Designing a minibinder for a Bacteroidota glutaminyl-peptide cyclotransferase

The surface this binder covers on glutaminyl-peptide cyclotransferase from Bacteroidota is mostly β-strand, with an exposed edge near the end of the target sequence. The 83-residue starting design lays its first strand along that edge, rests its first helix on neighbouring strands and reaches a loop with its third helix.

Target sequence: MEYIDGYLYANQWQLPYILKIDPSNGQVVAKIDLTEVWNGIKQKDPHADVLNGIAYDPATKKIYVTGKWWPELYEVQFTK

Starting binder: VLFIIVRKYSIGSDDGGGDGDEEEETLRIQYKLAESMASQLSDEDYSFVSSRLKRIERQIESGNLSKARKRMKILFEIINMLQ

The two are predicted to dock like this:
């Protein structure tokens, strides 16, 4: 779970989504769909499993994601 | 919400050819991701992973990046097995 620009971002367990959560009321305000990323990594390495892991570096404002048995981690940027 | 992929980083590659600053940055990214992945484990398993991360952090701080990288690779394998 990471706090980015006033919102919380968390994995949805065993699904290819990252949830954007309003910390003031706990509501999910958006889902970031990583299905295509997950499908792409599984084509490269069939051992790759579910999306799991999000990290934010507040100094550089870079966001990173990975998953269970993934051979790679990804730097991503969220857009409007 | 939309997103773009900016860059990909290999996990577990034995590529000790980068400079010290770039290798340290990569290890610190992996540190943060390992904490995130471990936060969903049991309290006991999280405590084990956290203790190993502290050892790796000390190796990074002392400039022993080759050993830190090797230990991080093993730790990711352990985390994957515990999930």
């Amino acid at each position: 779970m990471e706090y980015i620009d006033g919102y919380l971002y968390a994995n949805q367990w065993q699904l290819p989504y990252i949830l954007k959560i309003d910390p003031s009321n706990g509501q999910v305000v958006a889902k970031i769909d990583l299905t295509e990323v997950w499908n792409g990594i599984k084509q490269k390495d069939p051992h790759a499993d579910v999306l799991n892991g999000i990290a934010y570096d507040p100094a550089t404002k870079k966001i990173y994601v990975t998953g269970k048995w993934w051979p790679e981690l990804y730097e991503v940027q969220f857009t409007k | 919400v939309l997103f773009i992929i900016v860059r990909k980083y290999s996990i577990g590659s034995d590529d000790g050819g980068g400079d010290g600053d770039e290798e340290e940055e990569t290890l610190r990214i992996q540190y943060k991701l390992a904490e995130s992945m471990a936060s969903q484990l049991s309290d006991e398993d999280y405590s084990f992973v956290s203790s190993r991360l502290k050892r790796i952090e000390r190796q990074i701080e002392s400039g022993n990046l080759s050993k830190a990288r090797k230990r991080m690779k093993i730790l990711f394998e352990i985390i994957n097995m515990l999930q």

All structures and outcomes here are computed predictions, unverified by measurement. Each mutant is made from the best binder so far, the incumbent, and compared with it. Edited residues are always the binder's.

1. Is predicted binding lower or higher with asparagine in place of Leu2 and glutamate in place of Gln40? Result: Higher, and both edits are kept. Strand residue 2 stops packing against target Thr79 but retains its backbone hydrogen bonds there, while helix residue 40 loses its hydrogen bond to target Asn52. Binder Val6 gains contact with target Gln77, but these changes do not clearly explain the improvement.

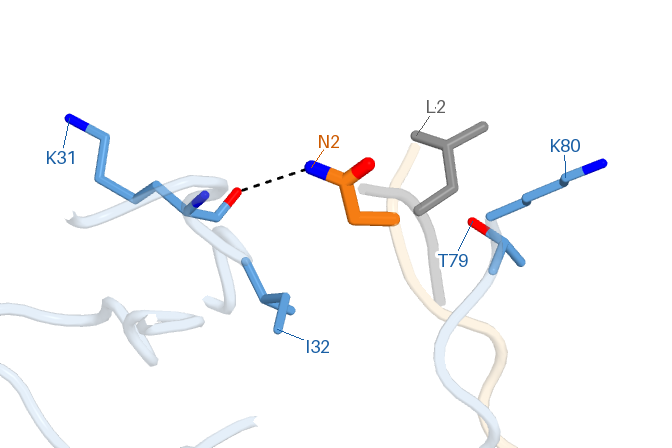
Asparagine in place of Leu2 near target Thr79 and Lys80, with the old side chain gray, the new one orange and target residues blue. Throughout, dashed lines are the polar contacts of just the one model drawn; the description keeps to bonds found in a majority of the models.

2. What verdict would you give phenylalanine in place of Ile4 and valine in place of Ile5? Result: Neutral; predicted binding is flat, and the incumbent stays. Residue 4 shifts its packing from target Gln77 to Thr79 without breaking its backbone pairing, and residue 5 still meets target Tyr74. The strand seems to tolerate these changes in size.

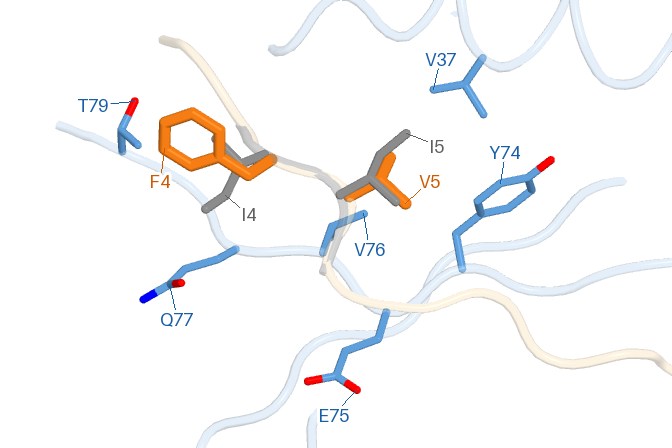
Phenylalanine in place of Ile4 and valine in place of Ile5, with target Tyr74, Gln77 and Thr79.

3. Would a mutant with methionine in place of Ile4, lysine in place of Tyr9 and phenylalanine in place of Ile29 bind less well than the incumbent? Result: Yes, less well, as modelled. On the strand, Lys9 loses tyrosine's packing against target Tyr64 and Leu73 and its hydrogen bond to target Glu75, and Met4 loses packing against target Gln77. New contacts from Phe29 in the helix apparently do not compensate.

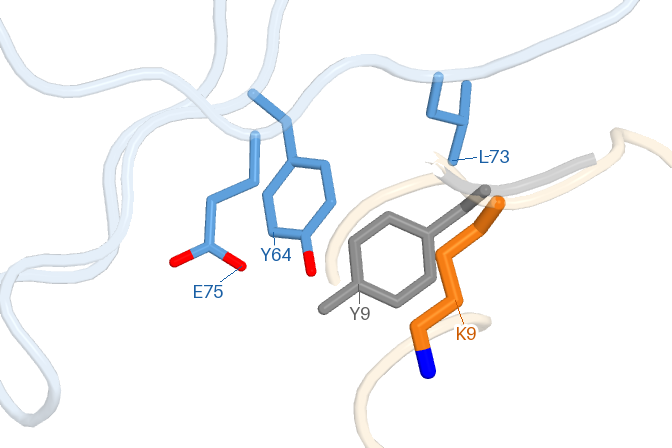
Lysine in place of Tyr9, with target Tyr64, Leu73 and Glu75.

4. Is a mutant with aspartate in place of Tyr9 and glutamine in place of Ser36 worse at binding? Result: Yes, it is predicted to be far worse. Asp9 gives up target Tyr64 and Glu75, although Gln36 in the helix adds hydrogen bonds to target Met1 and Glu2. Trading a ring for a negative charge near a glutamate is a plausible cause.

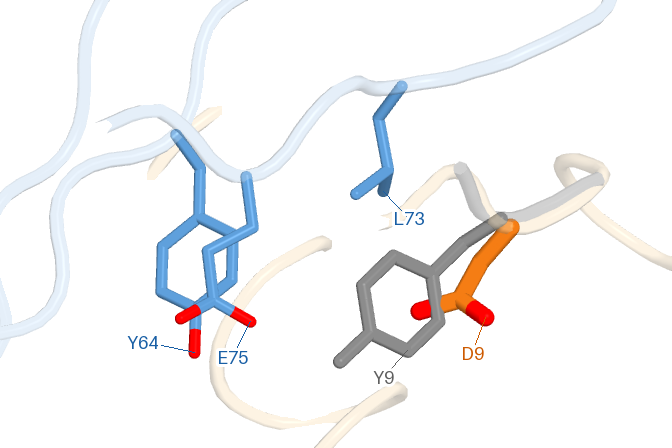
Aspartate in place of Tyr9, with target Tyr64, Leu73 and Glu75.

5. Would isoleucine in place of Asn2 and arginine in place of Tyr9 be a gain or a loss for binding? Result: A large predicted loss. Arg9 forms a salt bridge with target Glu75 but leaves target Tyr64. Ile2 loses its backbone bonds to target Thr79, and binder Phe3 comes away from target Ile32, Leu34 and Val37, so the damage may lie at both ends of the strand.

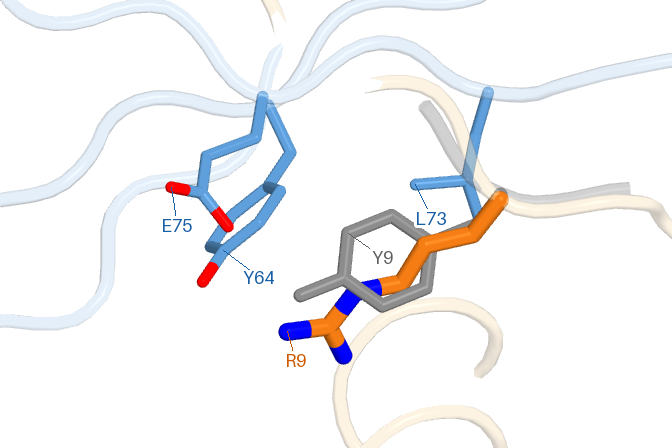
Arginine in place of Tyr9, with target Tyr64, Leu73 and Glu75.

6. Does a mutant with valine in place of Ile4 and aspartate in place of Ile5 bind more tightly? Result: No, less tightly in the prediction. Asp5 leaves target Tyr74 and takes over residue 4's backbone bond to target Gln77, while binder Val6 unpairs from target Glu75. This suggests a strand slipping out of register, in keeping with aspartate's low preference for strands.

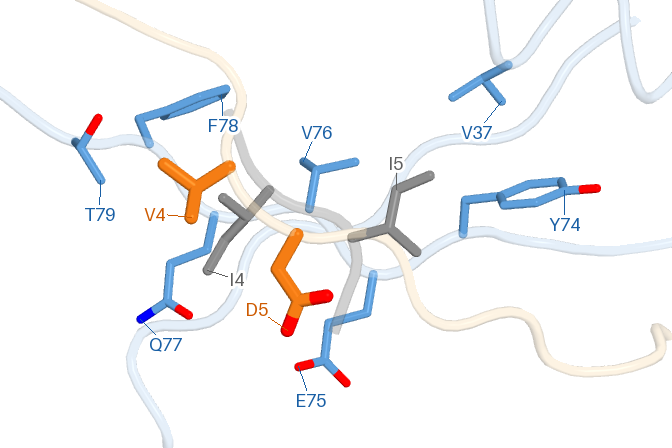
Valine in place of Ile4 and aspartate in place of Ile5, with target Tyr74, Glu75 and Gln77.

7. Is predicted binding lower or higher with leucine in place of Val6 and tryptophan in place of Tyr9? Result: Neither; essentially the same, so the incumbent stays. Leu6 still lies against target Glu75 and Gln77. Trp9 keeps its backbone bond and packing with target Leu73 but loses target Tyr64 and Glu75, which suggests that a large aromatic ring can do without those contacts.

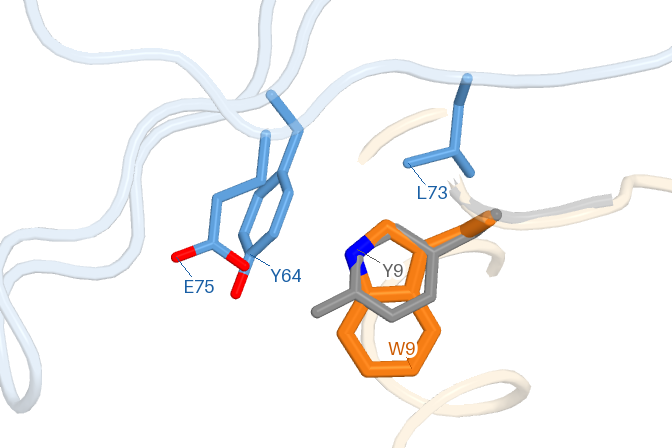
Tryptophan in place of Tyr9, with target Tyr64, Leu73 and Glu75.

8. What verdict would you give isoleucine in place of Val6 and glutamate in place of Lys32? Result: Unfavourable; computed binding goes down. Ile6 keeps valine's contacts. In the helix, Lys32 lies against target Asp57, whereas Glu32 only grazes target Ala55. Repulsion from that aspartate may be responsible, though the edits are not tested apart.

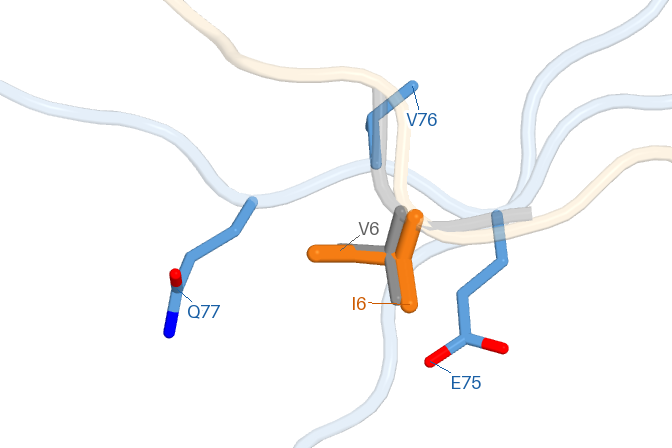
Isoleucine in place of Val6, with target Glu75, Val76 and Gln77.

9. Would a mutant with valine in place of Ser36 and tryptophan in place of Glu40 bind less well? Result: Yes, it is expected to bind less well. Lacking a hydroxyl, Val36 merely touches target Ile54, where serine bonds to the backbone. Trp40 gains contacts with target Trp13 and Asn52, yet the added bulk may suit this stretch of helix poorly.

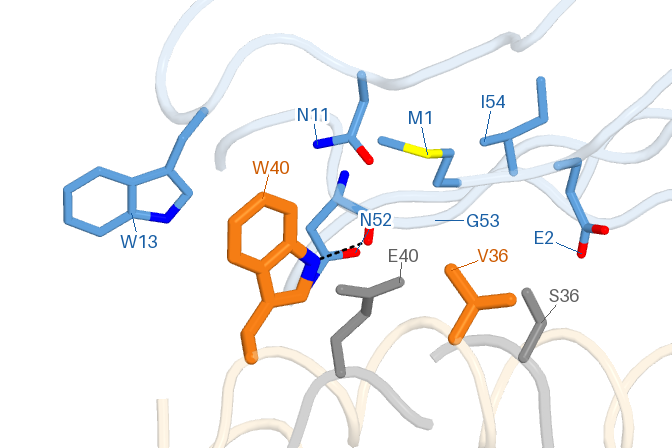
Valine in place of Ser36 and tryptophan in place of Glu40, with target Trp13, Asn52 and Ile54.

10. Would threonine in place of Ile4, methionine in place of Leu33 and asparagine in place of Arg71 be a gain or a loss? Result: A predicted gain, and all three edits carry forward. Met33 keeps leucine's contacts with target Gly53, Ile54, Ala55, Thr66 and Leu73 and adds Tyr64 and Val65, so its flexible chain may fit this largely nonpolar patch better. Thr4 keeps only the backbone bond to target Gln77, and residue 71, in the third helix, has no stable contact either way. No single edit can take the credit.

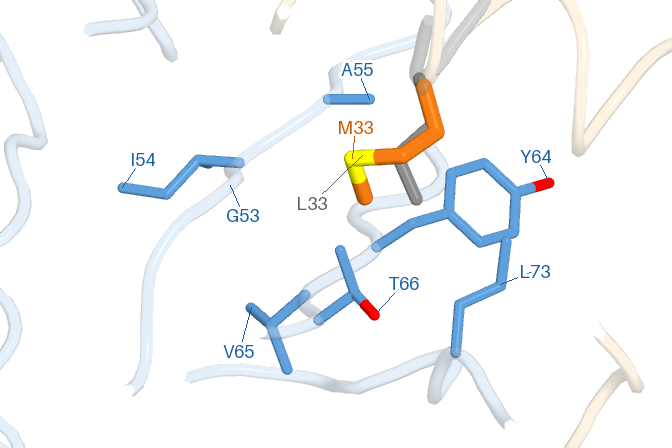
Methionine in place of Leu33, with target Ile54, Tyr64, Val65 and Leu73.

11. Is a mutant with tryptophan in place of Phe3 and serine in place of Tyr9 worse at binding? Result: Yes, far worse as modelled. Trp3 preserves phenylalanine's packing and adds a hydrogen bond to the backbone of target Asp33. Ser9 loses the packing against target Leu73 and the bond to target Glu75, making it the likelier cause.

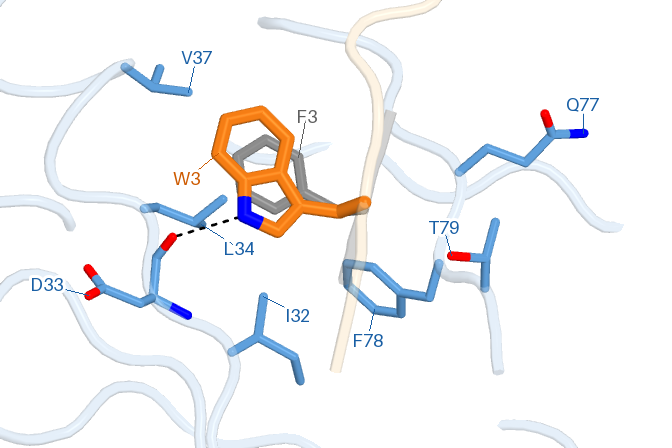
Tryptophan in place of Phe3, with target Ile32, Asp33, Leu34, Val37 and Phe78.

12. Does a mutant with leucine in place of Val6 and proline in place of Ser10 bind more tightly? Result: No, about as tightly in the prediction, and neither edit is kept. Leu6 reproduces valine's contacts, and strand residue 10 only brushes target Pro71 and Glu72 before and after.

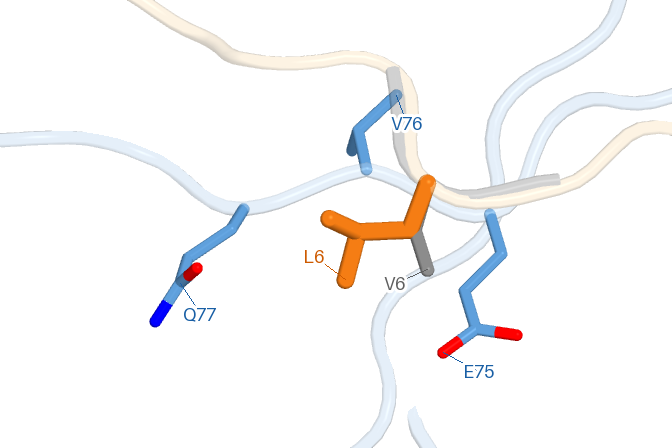
Leucine in place of Val6, with target Glu75, Val76 and Gln77.

13. Is predicted binding lower or higher with serine in place of Phe3 and arginine in place of both Glu40 and Gln83? Result: Much lower. Ser3 still touches target Leu34 but loses Ile32, Val37 and Phe78, probably leaving that hydrophobic patch poorly covered. Arg40 trades a hydrogen bond to target Met1 for packing, and the terminal Arg83 adds bonds to the backbone of target Asn52 and Gly67 without rescuing the mutant.

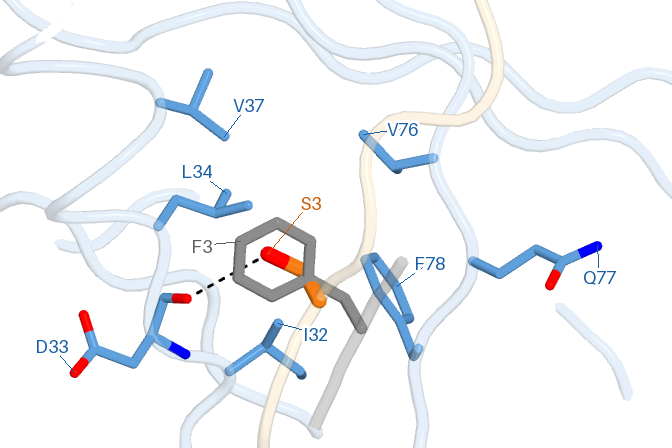
Serine in place of Phe3, with target Ile32, Leu34, Val37 and Phe78.

14. What verdict would you give alanine in place of Ser36 and proline in place of Glu40? Result: Neutral; modelled binding is flat, and the incumbent stays. Hydrogen bonds to target Met1, Glu2 and Ile54 disappear, while Ala36 still rests on target Ala55. Those polar contacts therefore seem dispensable.

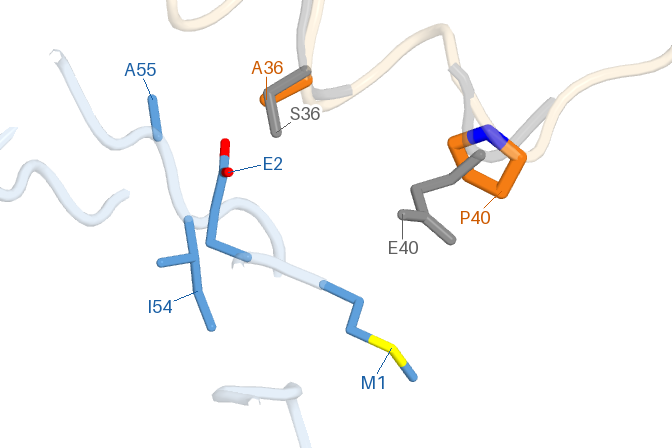
Alanine in place of Ser36 and proline in place of Glu40, with target Met1, Glu2, Ile54 and Ala55.

15. Would a mutant with serine in place of Thr4 and leucine in place of Val6 bind less well? Result: No, it is predicted to bind about as well, and the incumbent remains. Both residues keep their backbone bonds, to target Gln77 and Glu75 respectively, and that pairing may matter more than the exact side chains.

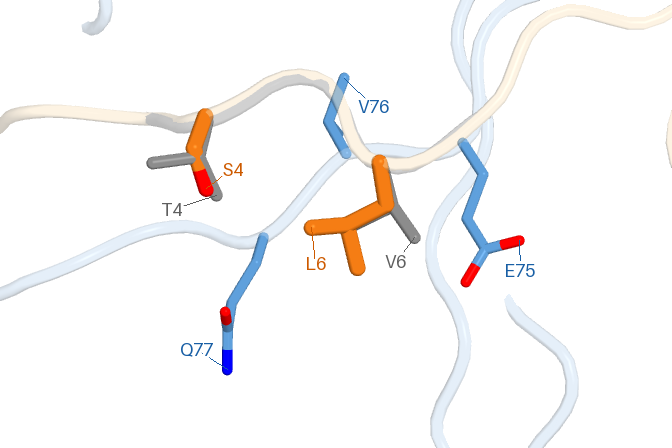
Serine in place of Thr4 and leucine in place of Val6, with target Glu75, Val76 and Gln77.

16. Is a mutant with methionine in place of Val1 and leucine in place of Lys32 worse at binding? Result: No, it is predicted to be better, and becomes the incumbent. At the binder's tip, methionine keeps target Ala30 and Ile32, reaches target Lys20, Phe78 and Thr79, and pairs with the backbone of target Lys31. Binder Leu32 adds target Ala55 and Tyr64 to its contact with Asp57. Broader packing at either site could explain the gain.

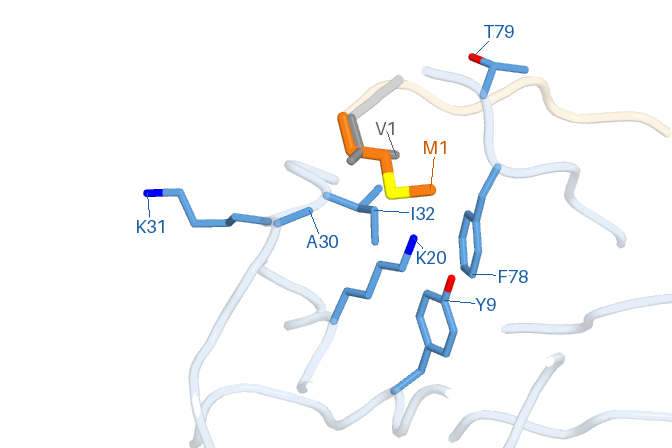
Methionine in place of Val1, with target Lys20, Ala30, Lys31, Ile32 and Phe78.

17. Would arginine in place of Phe3, lysine in place of Gln30 and tyrosine in place of Gln83 be a gain or a loss? Result: A large predicted loss. Arg3 loses target Ile32, Val37 and Phe78, and binder Met1 loses part of its hold. Helix residue 30 still only skims target Leu73, and Tyr83 shifts its packing from target Lys68 to Asn52. Replacing the ring on the hydrophobic patch with a charge is the likeliest cause.

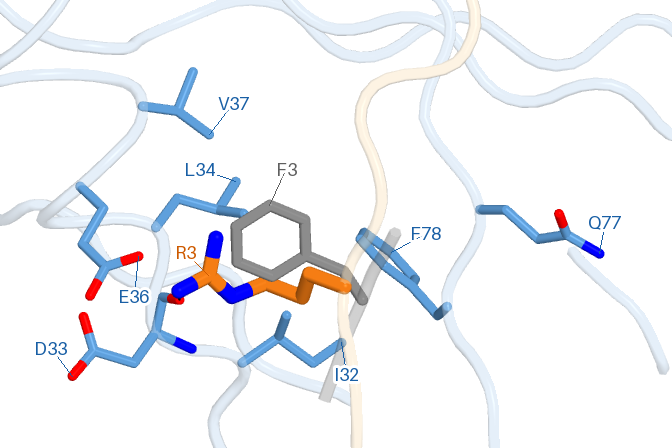
Arginine in place of Phe3, with target Ile32, Leu34, Val37 and Phe78.

18. Does a mutant with glutamine in place of Asn2, valine in place of Tyr9 and tryptophan in place of Glu40 bind more tightly? Result: No, less tightly as computed. Gln2 stays paired with target Thr79, and Trp40 touches target Met1 instead of bonding to it. Val9 holds target Leu73 but loses Tyr64 and Glu75, suggesting that a small hydrophobic group cannot replace the ring.

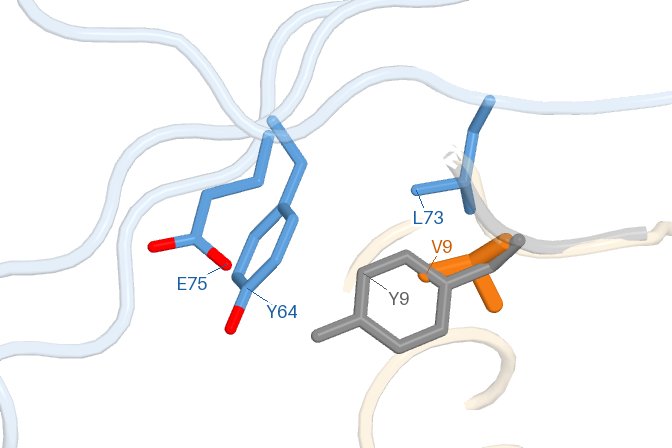
Valine in place of Tyr9, with target Tyr64, Leu73 and Glu75.

The best design overall is mutant 16, which differs from the start by Met1, Asn2, Thr4, Leu32, Met33, Glu40 and Asn71. It is predicted to bind far better than the starting binder, and its interface is modelled with confidence.

Final binder: MNFTIVRKYSIGSDDGGGDGDEEEETLRIQYLMAESMASELSDEDYSFVSSRLKRIERQIESGNLSKARKNMKILFEIINMLQ

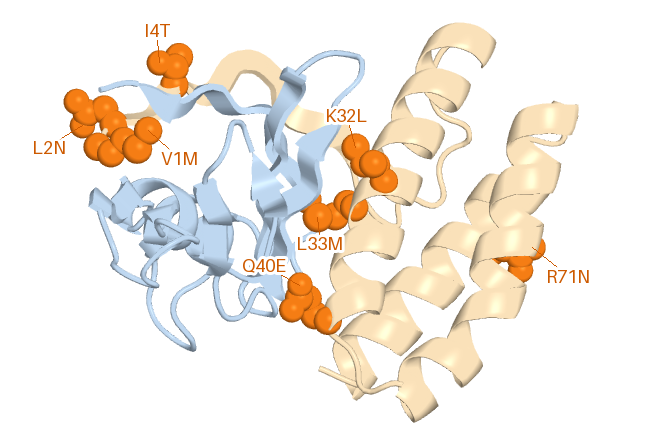
The final complex, with the target pale blue, the binder pale orange and side chains that differ from the start as orange spheres.

The predictions favour a binder strand paired in register with the target edge from Leu73 to Thr79, with an aromatic residue near each end. Binder Phe3 covers target Ile32, Leu34, Val37 and Phe78, and tyrosine or tryptophan at binder position 9 covers target Leu73. They also favour methionine at binder positions 1 and 33 and leucine at 32 for broad nonpolar packing, though each arrives alongside other edits. Binder position 4 accepts varied side chains, 6 takes valine or leucine, and 36 appears to suit a small residue.

The changes to avoid, by these predictions, are small or charged replacements for either ring, and probably aspartate at binder position 5 or a negative charge facing target Asp57. Extra hydrogen bonds and salt bridges do not rescue any mutant that loses one of those rings.